The surface that this binder covered was a largely helical patch on a helix-turn-helix protein from the Terrabacteria group. It offered exposed phenylalanine, isoleucine and leucine side chains, bordered by threonines, acidic residues and a stretch of loop.

Target sequence: MNFTNFSEIIKQKRIAKGLLQKEMALKVPIQKARYNRIENGLLEPTFIELQAICRILEIDLTEVLELKKPIREDIFFD

Starting sequence of the 68-residue minibinder: SEEFERRFAEKMLSLAREVLRRLRARGASSEAARRLRRLLHEHAPYQFGDTERGREVTEQIDAAFEAQ

All structures and all shifts in binding came from computation, and none from experiment. Each variant carried one or more swaps in the binder and was compared with its parent, the best design up to that point.

The first variant was p.Met12Leu + p.Leu36Gln. Met12, in the binder's first helix, lay against the target's Ile48, while Leu36, in the second, rested on the target's Phe47 and Leu65. Carrying these swaps, the modelled complex appeared far less stable than the parent's. No reliable binding position emerged. A polar amide probably suited that greasy surface poorly, although the two swaps were not separated.

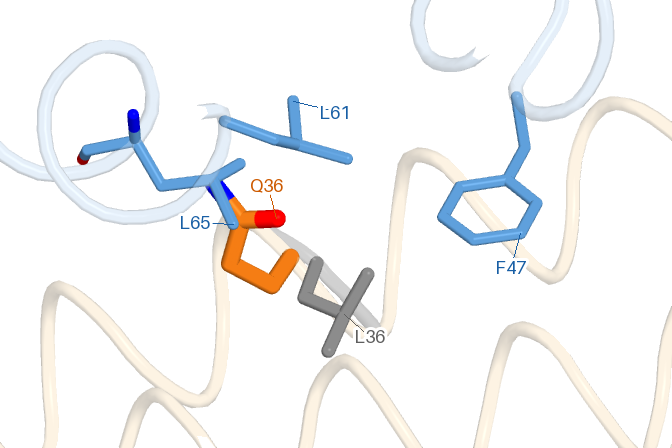
The p.Leu36Gln swap, overlaid on the parent's pose, with the old side chain gray, the new one orange, and target Phe47, Leu61 and Leu65 blue. Here and below, any dashes link polar atoms that lie close in one sampled model; the description keeps to bonds found in a majority of the models.

Next came p.Met12Ala + p.Val19Leu + p.His43Glu. Met12 had touched target Ile48, first-helix Val19 had touched target Phe47 and Leu61, and second-helix His43 had leaned on target Thr46 and Ile48. The predicted verdict was an impaired binder. Leu19 kept the valine's partners and Glu43 hydrogen-bonded to the backbone of target Phe47 and Ile48, but Ala12 only grazed the surface. Binder Ala16 also lost its contact, while Arg26 turned from target Asp60 and Thr62 to Glu66. Lost packing may have outweighed the new hydrogen bonds.

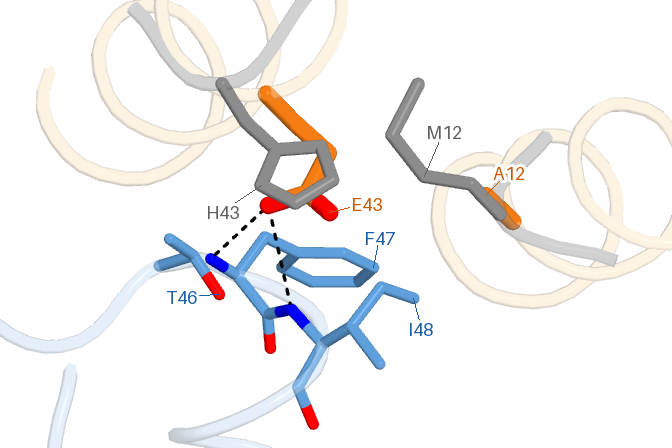
The p.His43Glu and p.Met12Ala swaps beside target Thr46, Phe47 and Ile48.

The swap p.Val19Leu was then tried alone, enlarging the side chain that met target Phe47 and Leu61. As I read the prediction, it was a large loss for binding. The binder could not be placed with confidence, perhaps because leucine crowded a snug site. Yet leucine had fitted in the preceding variant, so its cost seemed to depend on the accompanying swaps.

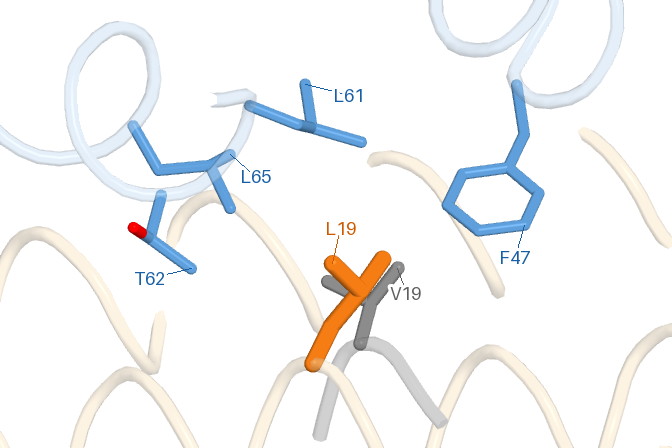
The p.Val19Leu swap among target Phe47, Leu61, Thr62 and Leu65.

In p.Leu40Met, the swap fell on a second-helix leucine that sat against target Phe47. This mutant was expected to bind less avidly than the parent. Met40 still reached the ring, though a flexible chain may have fitted it less well than a branched one. Farther away, target Glu66 lost its hydrogen bonds to binder Ser29 and met binder Arg26 and Ala28 instead.

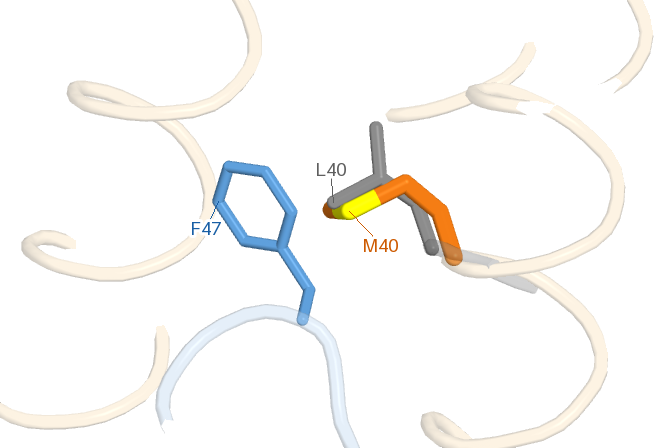
The p.Leu40Met swap next to target Phe47.

The variant p.Phe8Tyr + p.Ser29Asp altered a first-helix ring lying on target Ile48 and a loop serine hydrogen-bonded to target Glu66. With this pair, the computed complex looked less stable than the parent's. Tyr8 retained the ring's contact, whereas Asp29 held no lasting one, and binder Arg26 and Ala28 again engaged the glutamate. Repulsion between the two acids was plausible, but a cost from the tyrosine could not be excluded.

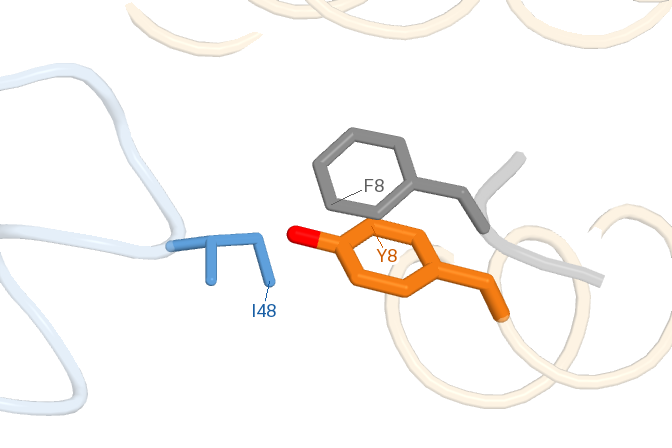
The p.Phe8Tyr swap next to target Ile48.

Both interface helices changed in p.Arg22Lys + p.Ala32Asp + p.Leu39Gly. Arg22 had formed a salt bridge with target Asp60 and touched Thr62; Ala32 had nestled against target Leu65 and Glu66; Leu39 had met target Glu44 and Ile71. The computed verdict was a severely impaired binder. No trustworthy arrangement was found. Placing an acid beside a target acid, stripping a helical residue to glycine and shortening the basic side chain could each have contributed.

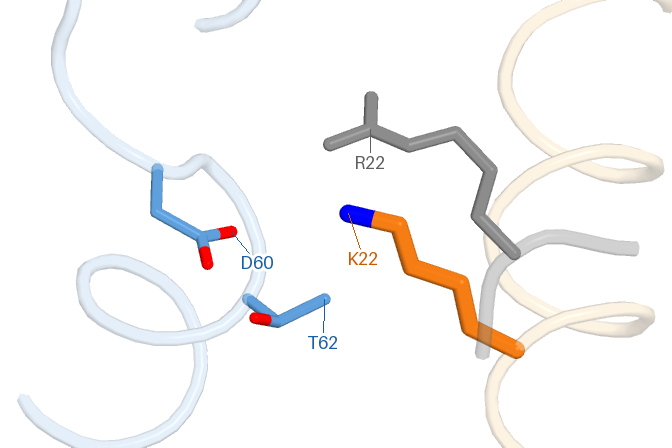
The p.Arg22Lys swap beside target Asp60 and Thr62.

The pair p.Leu23Phe + p.Arg35Ile followed. First-helix Leu23 had covered target Thr62 and Leu65, while second-helix Arg35 lay along target Leu65 and hydrogen-bonded to its backbone and that of Leu67. To my eye, this was a heavy predicted loss for binding. The binder's position became uncertain. An isoleucine side chain had no way to donate those hydrogen bonds, and phenylalanine may have been too bulky.

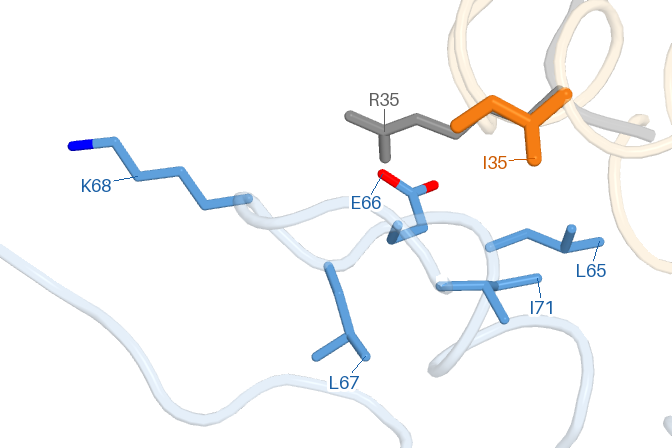
The p.Arg35Ile swap, overlaid on the parent's pose, near target Leu65, Leu67 and Lys68.

In p.Met12Ala + p.Arg22Gln + p.Glu66Lys, the swaps replaced the methionine on target Ile48, the arginine paired with target Asp60, and the binder's own Glu66, a third-helix residue without persistent target contact. The mutant was predicted to bind much less avidly than the parent. It yielded no dependable model of the complex. Giving up nonpolar packing and a salt bridge together was a likely cause.

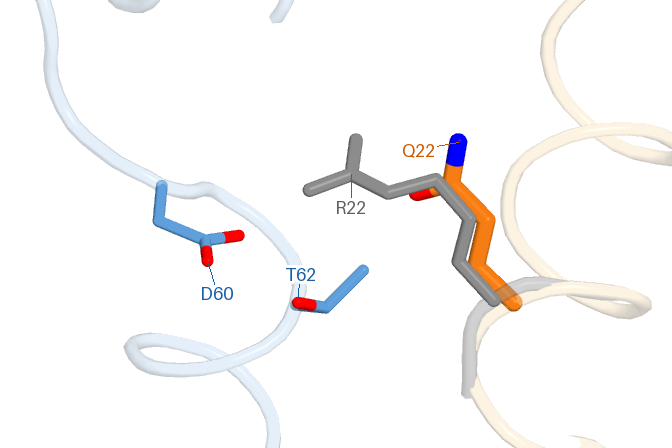
The p.Arg22Gln swap beside target Asp60 and Thr62.

The variant p.Arg26Glu + p.Ser29Ala changed the end of the first helix and the adjoining loop. Arg26 had paired with target Asp60 and hydrogen-bonded to Thr62, and Ser29 had held target Glu66. With both swaps, the predicted complex appeared far less stable than the parent's. Its geometry was unresolved, but reversing a charge beside several target acids probably introduced repulsion.

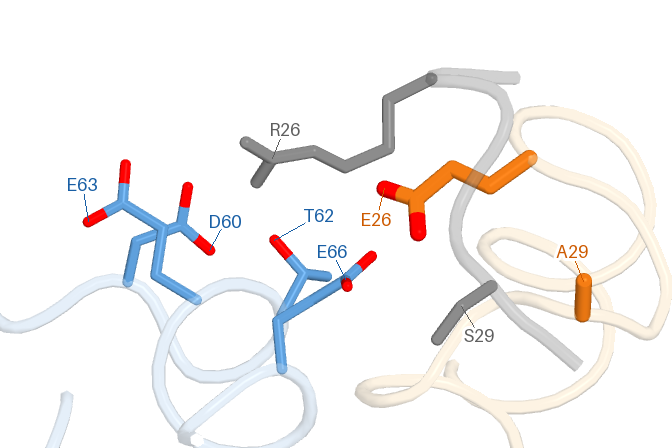
The p.Arg26Glu and p.Ser29Ala swaps, overlaid on the parent's pose, with target Asp60, Thr62, Glu63 and Glu66.

Two aromatic rings entered with p.Ala28Phe + p.Arg35Phe. Loop residue Ala28 had only brushed target Glu66, whereas Arg35 had bonded to the target backbone at Leu65 and Leu67. The prediction entered this variant as a greatly impaired binder. No convincing placement remained. Removing the arginine's hydrogen-bond donors was again a suspect, and again a second swap clouded the case.

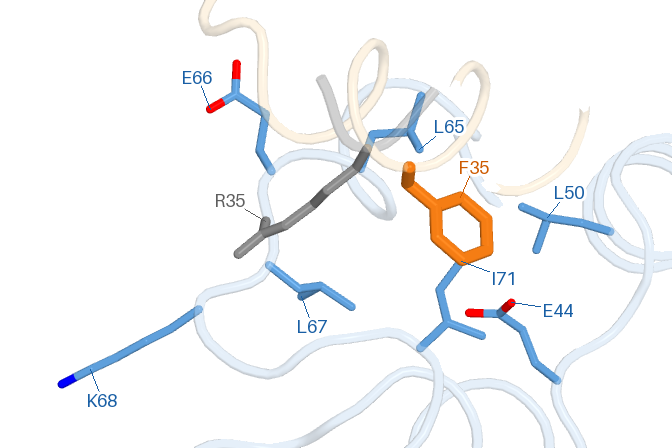
The p.Arg35Phe swap, overlaid on the parent's pose, near target Glu44, Leu65, Leu67 and Ile71.

Within the second helix, p.Arg38Lys + p.Leu40Met replaced the salt-bridge partner of target Glu44 and a leucine on target Phe47. I took the computed result as a major loss for binding. The complex could not be modelled reliably. Since p.Leu40Met alone had cost less, the lysine seemed to add harm, possibly because it lacked arginine's reach and broad charged tip.

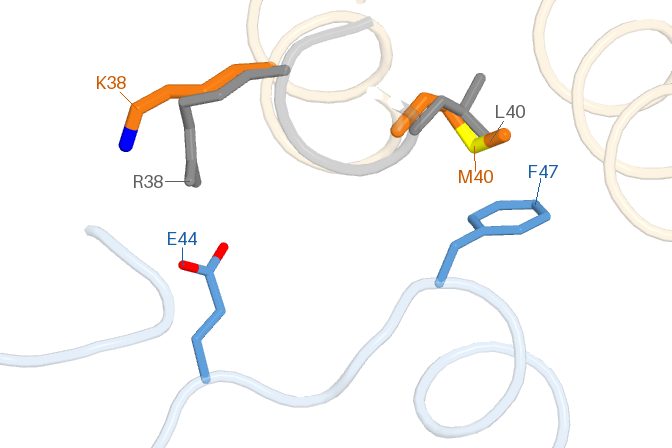
The p.Leu40Met and p.Arg38Lys swaps with target Glu44 and Phe47.

The variant p.Ala16Gly + p.His43Asn changed a first-helix alanine touching target Phe47 and the histidine lying on target Thr46 and Ile48. This mutant was expected to bind more avidly than the parent, and both swaps were carried forward. Gly16 scarcely reached the ring, but Asn43 lay against it and hydrogen-bonded to target Thr46 and the backbone of Phe47 and Ile48. An amide satisfying exposed polar groups was the likelier source of the gain, though neither swap was tested alone.

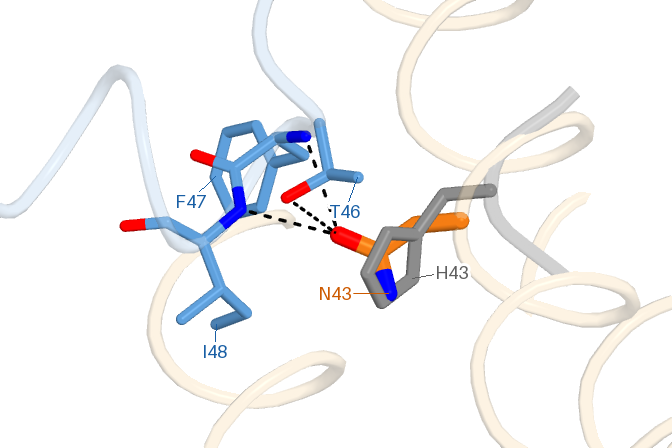
The p.His43Asn swap beside target Thr46, Phe47 and Ile48.

On this new parent, p.Leu40Gly + p.Asn43Met replaced two neighbours of target Phe47, the leucine and the hydrogen-bonding asparagine. So altered, the modelled complex appeared much less stable than the parent's. No credible binding position was recovered. Glycine offered no side chain and may have loosened the helix, while methionine presumably could not replace the amide's hydrogen bonds.

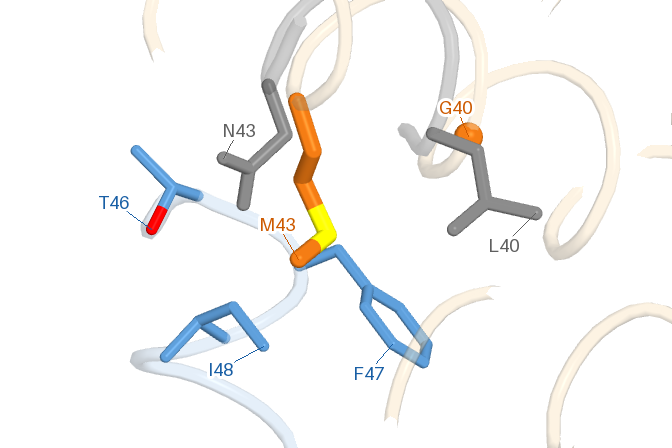
The p.Asn43Met and p.Leu40Gly swaps, overlaid on the parent's pose, with target Thr46, Phe47 and Ile48.

The single swap p.Arg26Lys exchanged the arginine that engaged target Asp60 and Thr62. The predicted verdict was an improved binder, which became the parent. Lys26 kept the hydrogen bond to target Thr62 but formed its salt bridge with target Glu66. Binder Ala28 settled against that glutamate, and Ser29 released it. A similar rearrangement had appeared in poorer variants, so it did not by itself explain the gain; lysine may simply have fitted between these partners more comfortably.

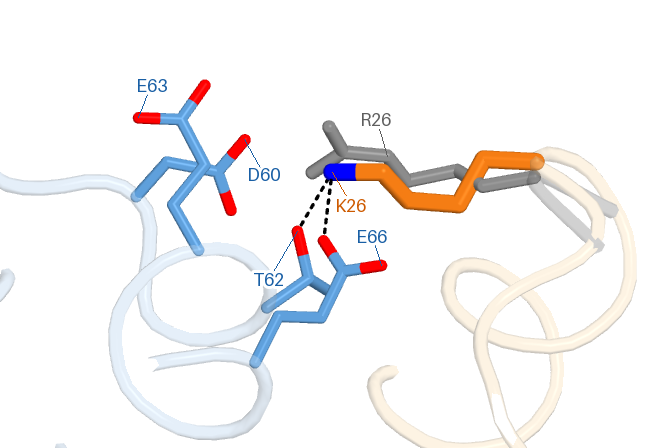
The p.Arg26Lys swap among target Asp60, Thr62, Glu63 and Glu66.

Then came p.Asn43Gln + p.Thr51Ser + p.Glu66Ala. In the current parent, Asn43 touched target Phe47 and bonded to the backbone there and at Ile48, while the binder's loop Thr51 and third-helix Glu66 had no sustained target contact. As I saw it, this was a predicted gain for binding, and all three swaps were kept. Gln43 preserved the backbone bonds, restored the hydrogen bond to target Thr46 that this parent lacked, and lay against both Phe47 and Ile48, although binder Val19 lost touch with Phe47. The longer amide plausibly helped. Ser51 and Ala66 still made no steady contact, but could have acted indirectly.

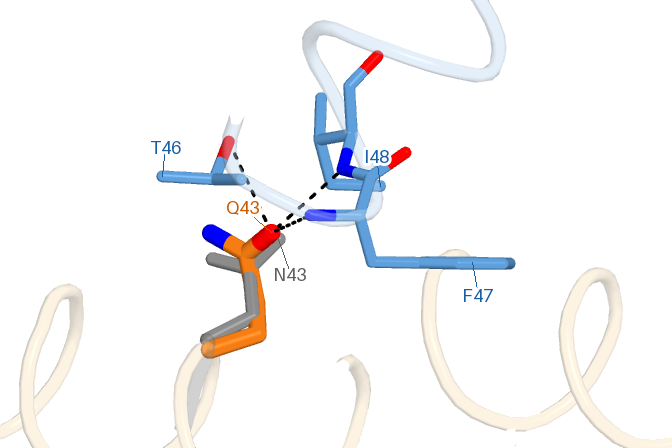
The p.Asn43Gln swap beside target Thr46, Phe47 and Ile48.

The variant p.Arg35Lys + p.Leu36Glu + p.Leu39Met reworked the second helix. Arg35 by now bonded to the target backbone at Leu65, Leu67 and Lys68; Leu36 rested on target Phe47 and Leu65; Leu39 met target Glu44 and Phe47. The mutant was predicted to bind far less avidly than the parent. Its contacts could not be established. Burying a charge at position 36 was a probable cause, echoing the variant with glutamine there, and lysine may have been unable to span the arginine's backbone partners.

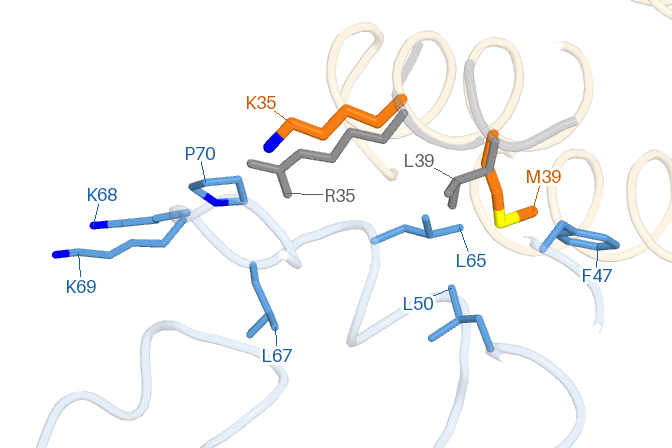
The p.Arg35Lys and p.Leu39Met swaps, overlaid on the parent's pose, near target Phe47, Leu65, Leu67 and Lys68.

The best design overall therefore carried p.Ala16Gly + p.Arg26Lys + p.His43Gln + p.Thr51Ser + p.Glu66Ala. It was predicted to bind far better than the starting design, and its interface was modelled with confidence.

Final sequence: SEEFERRFAEKMLSLGREVLRRLRAKGASSEAARRLRRLLHEQAPYQFGDSERGREVTEQIDAAFAAQ

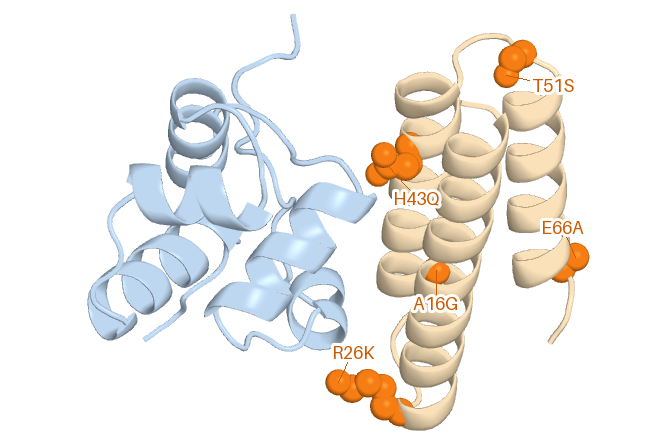
The whole final complex, with the target pale blue, the binder pale orange and the side chains that differed from the start as orange spheres.

The predictions favored a nonpolar binder face over the target's Phe47, Ile48, Leu61 and Leu65, supplied by Phe8, Met12, Leu15, Val19, Leu23, Ala32, Leu36, Leu39 and Leu40. Shape mattered, since even leucine at 19 or methionine at 40 weakened predicted binding on its own. Around that face they favored an amide at binder position 43, with glutamine in the best design, to meet target Thr46 and the adjacent backbone, and arginine at 35 for the target backbone from Leu65 to Lys68. The binder's Arg22, Lys26 and Arg38 answered the target's Asp60, Glu66 and Glu44, respectively.

They disfavored polar side chains at binder position 36, acids at 26, 29 or 32, trimming at 12, 39 or 40, and replacement of the arginines at 22, 35 and 38. Those cautions rested on combined swaps, so the overall pattern of snug nonpolar packing, backbone hydrogen bonds and a positively charged rim was better supported than the blame on any single position.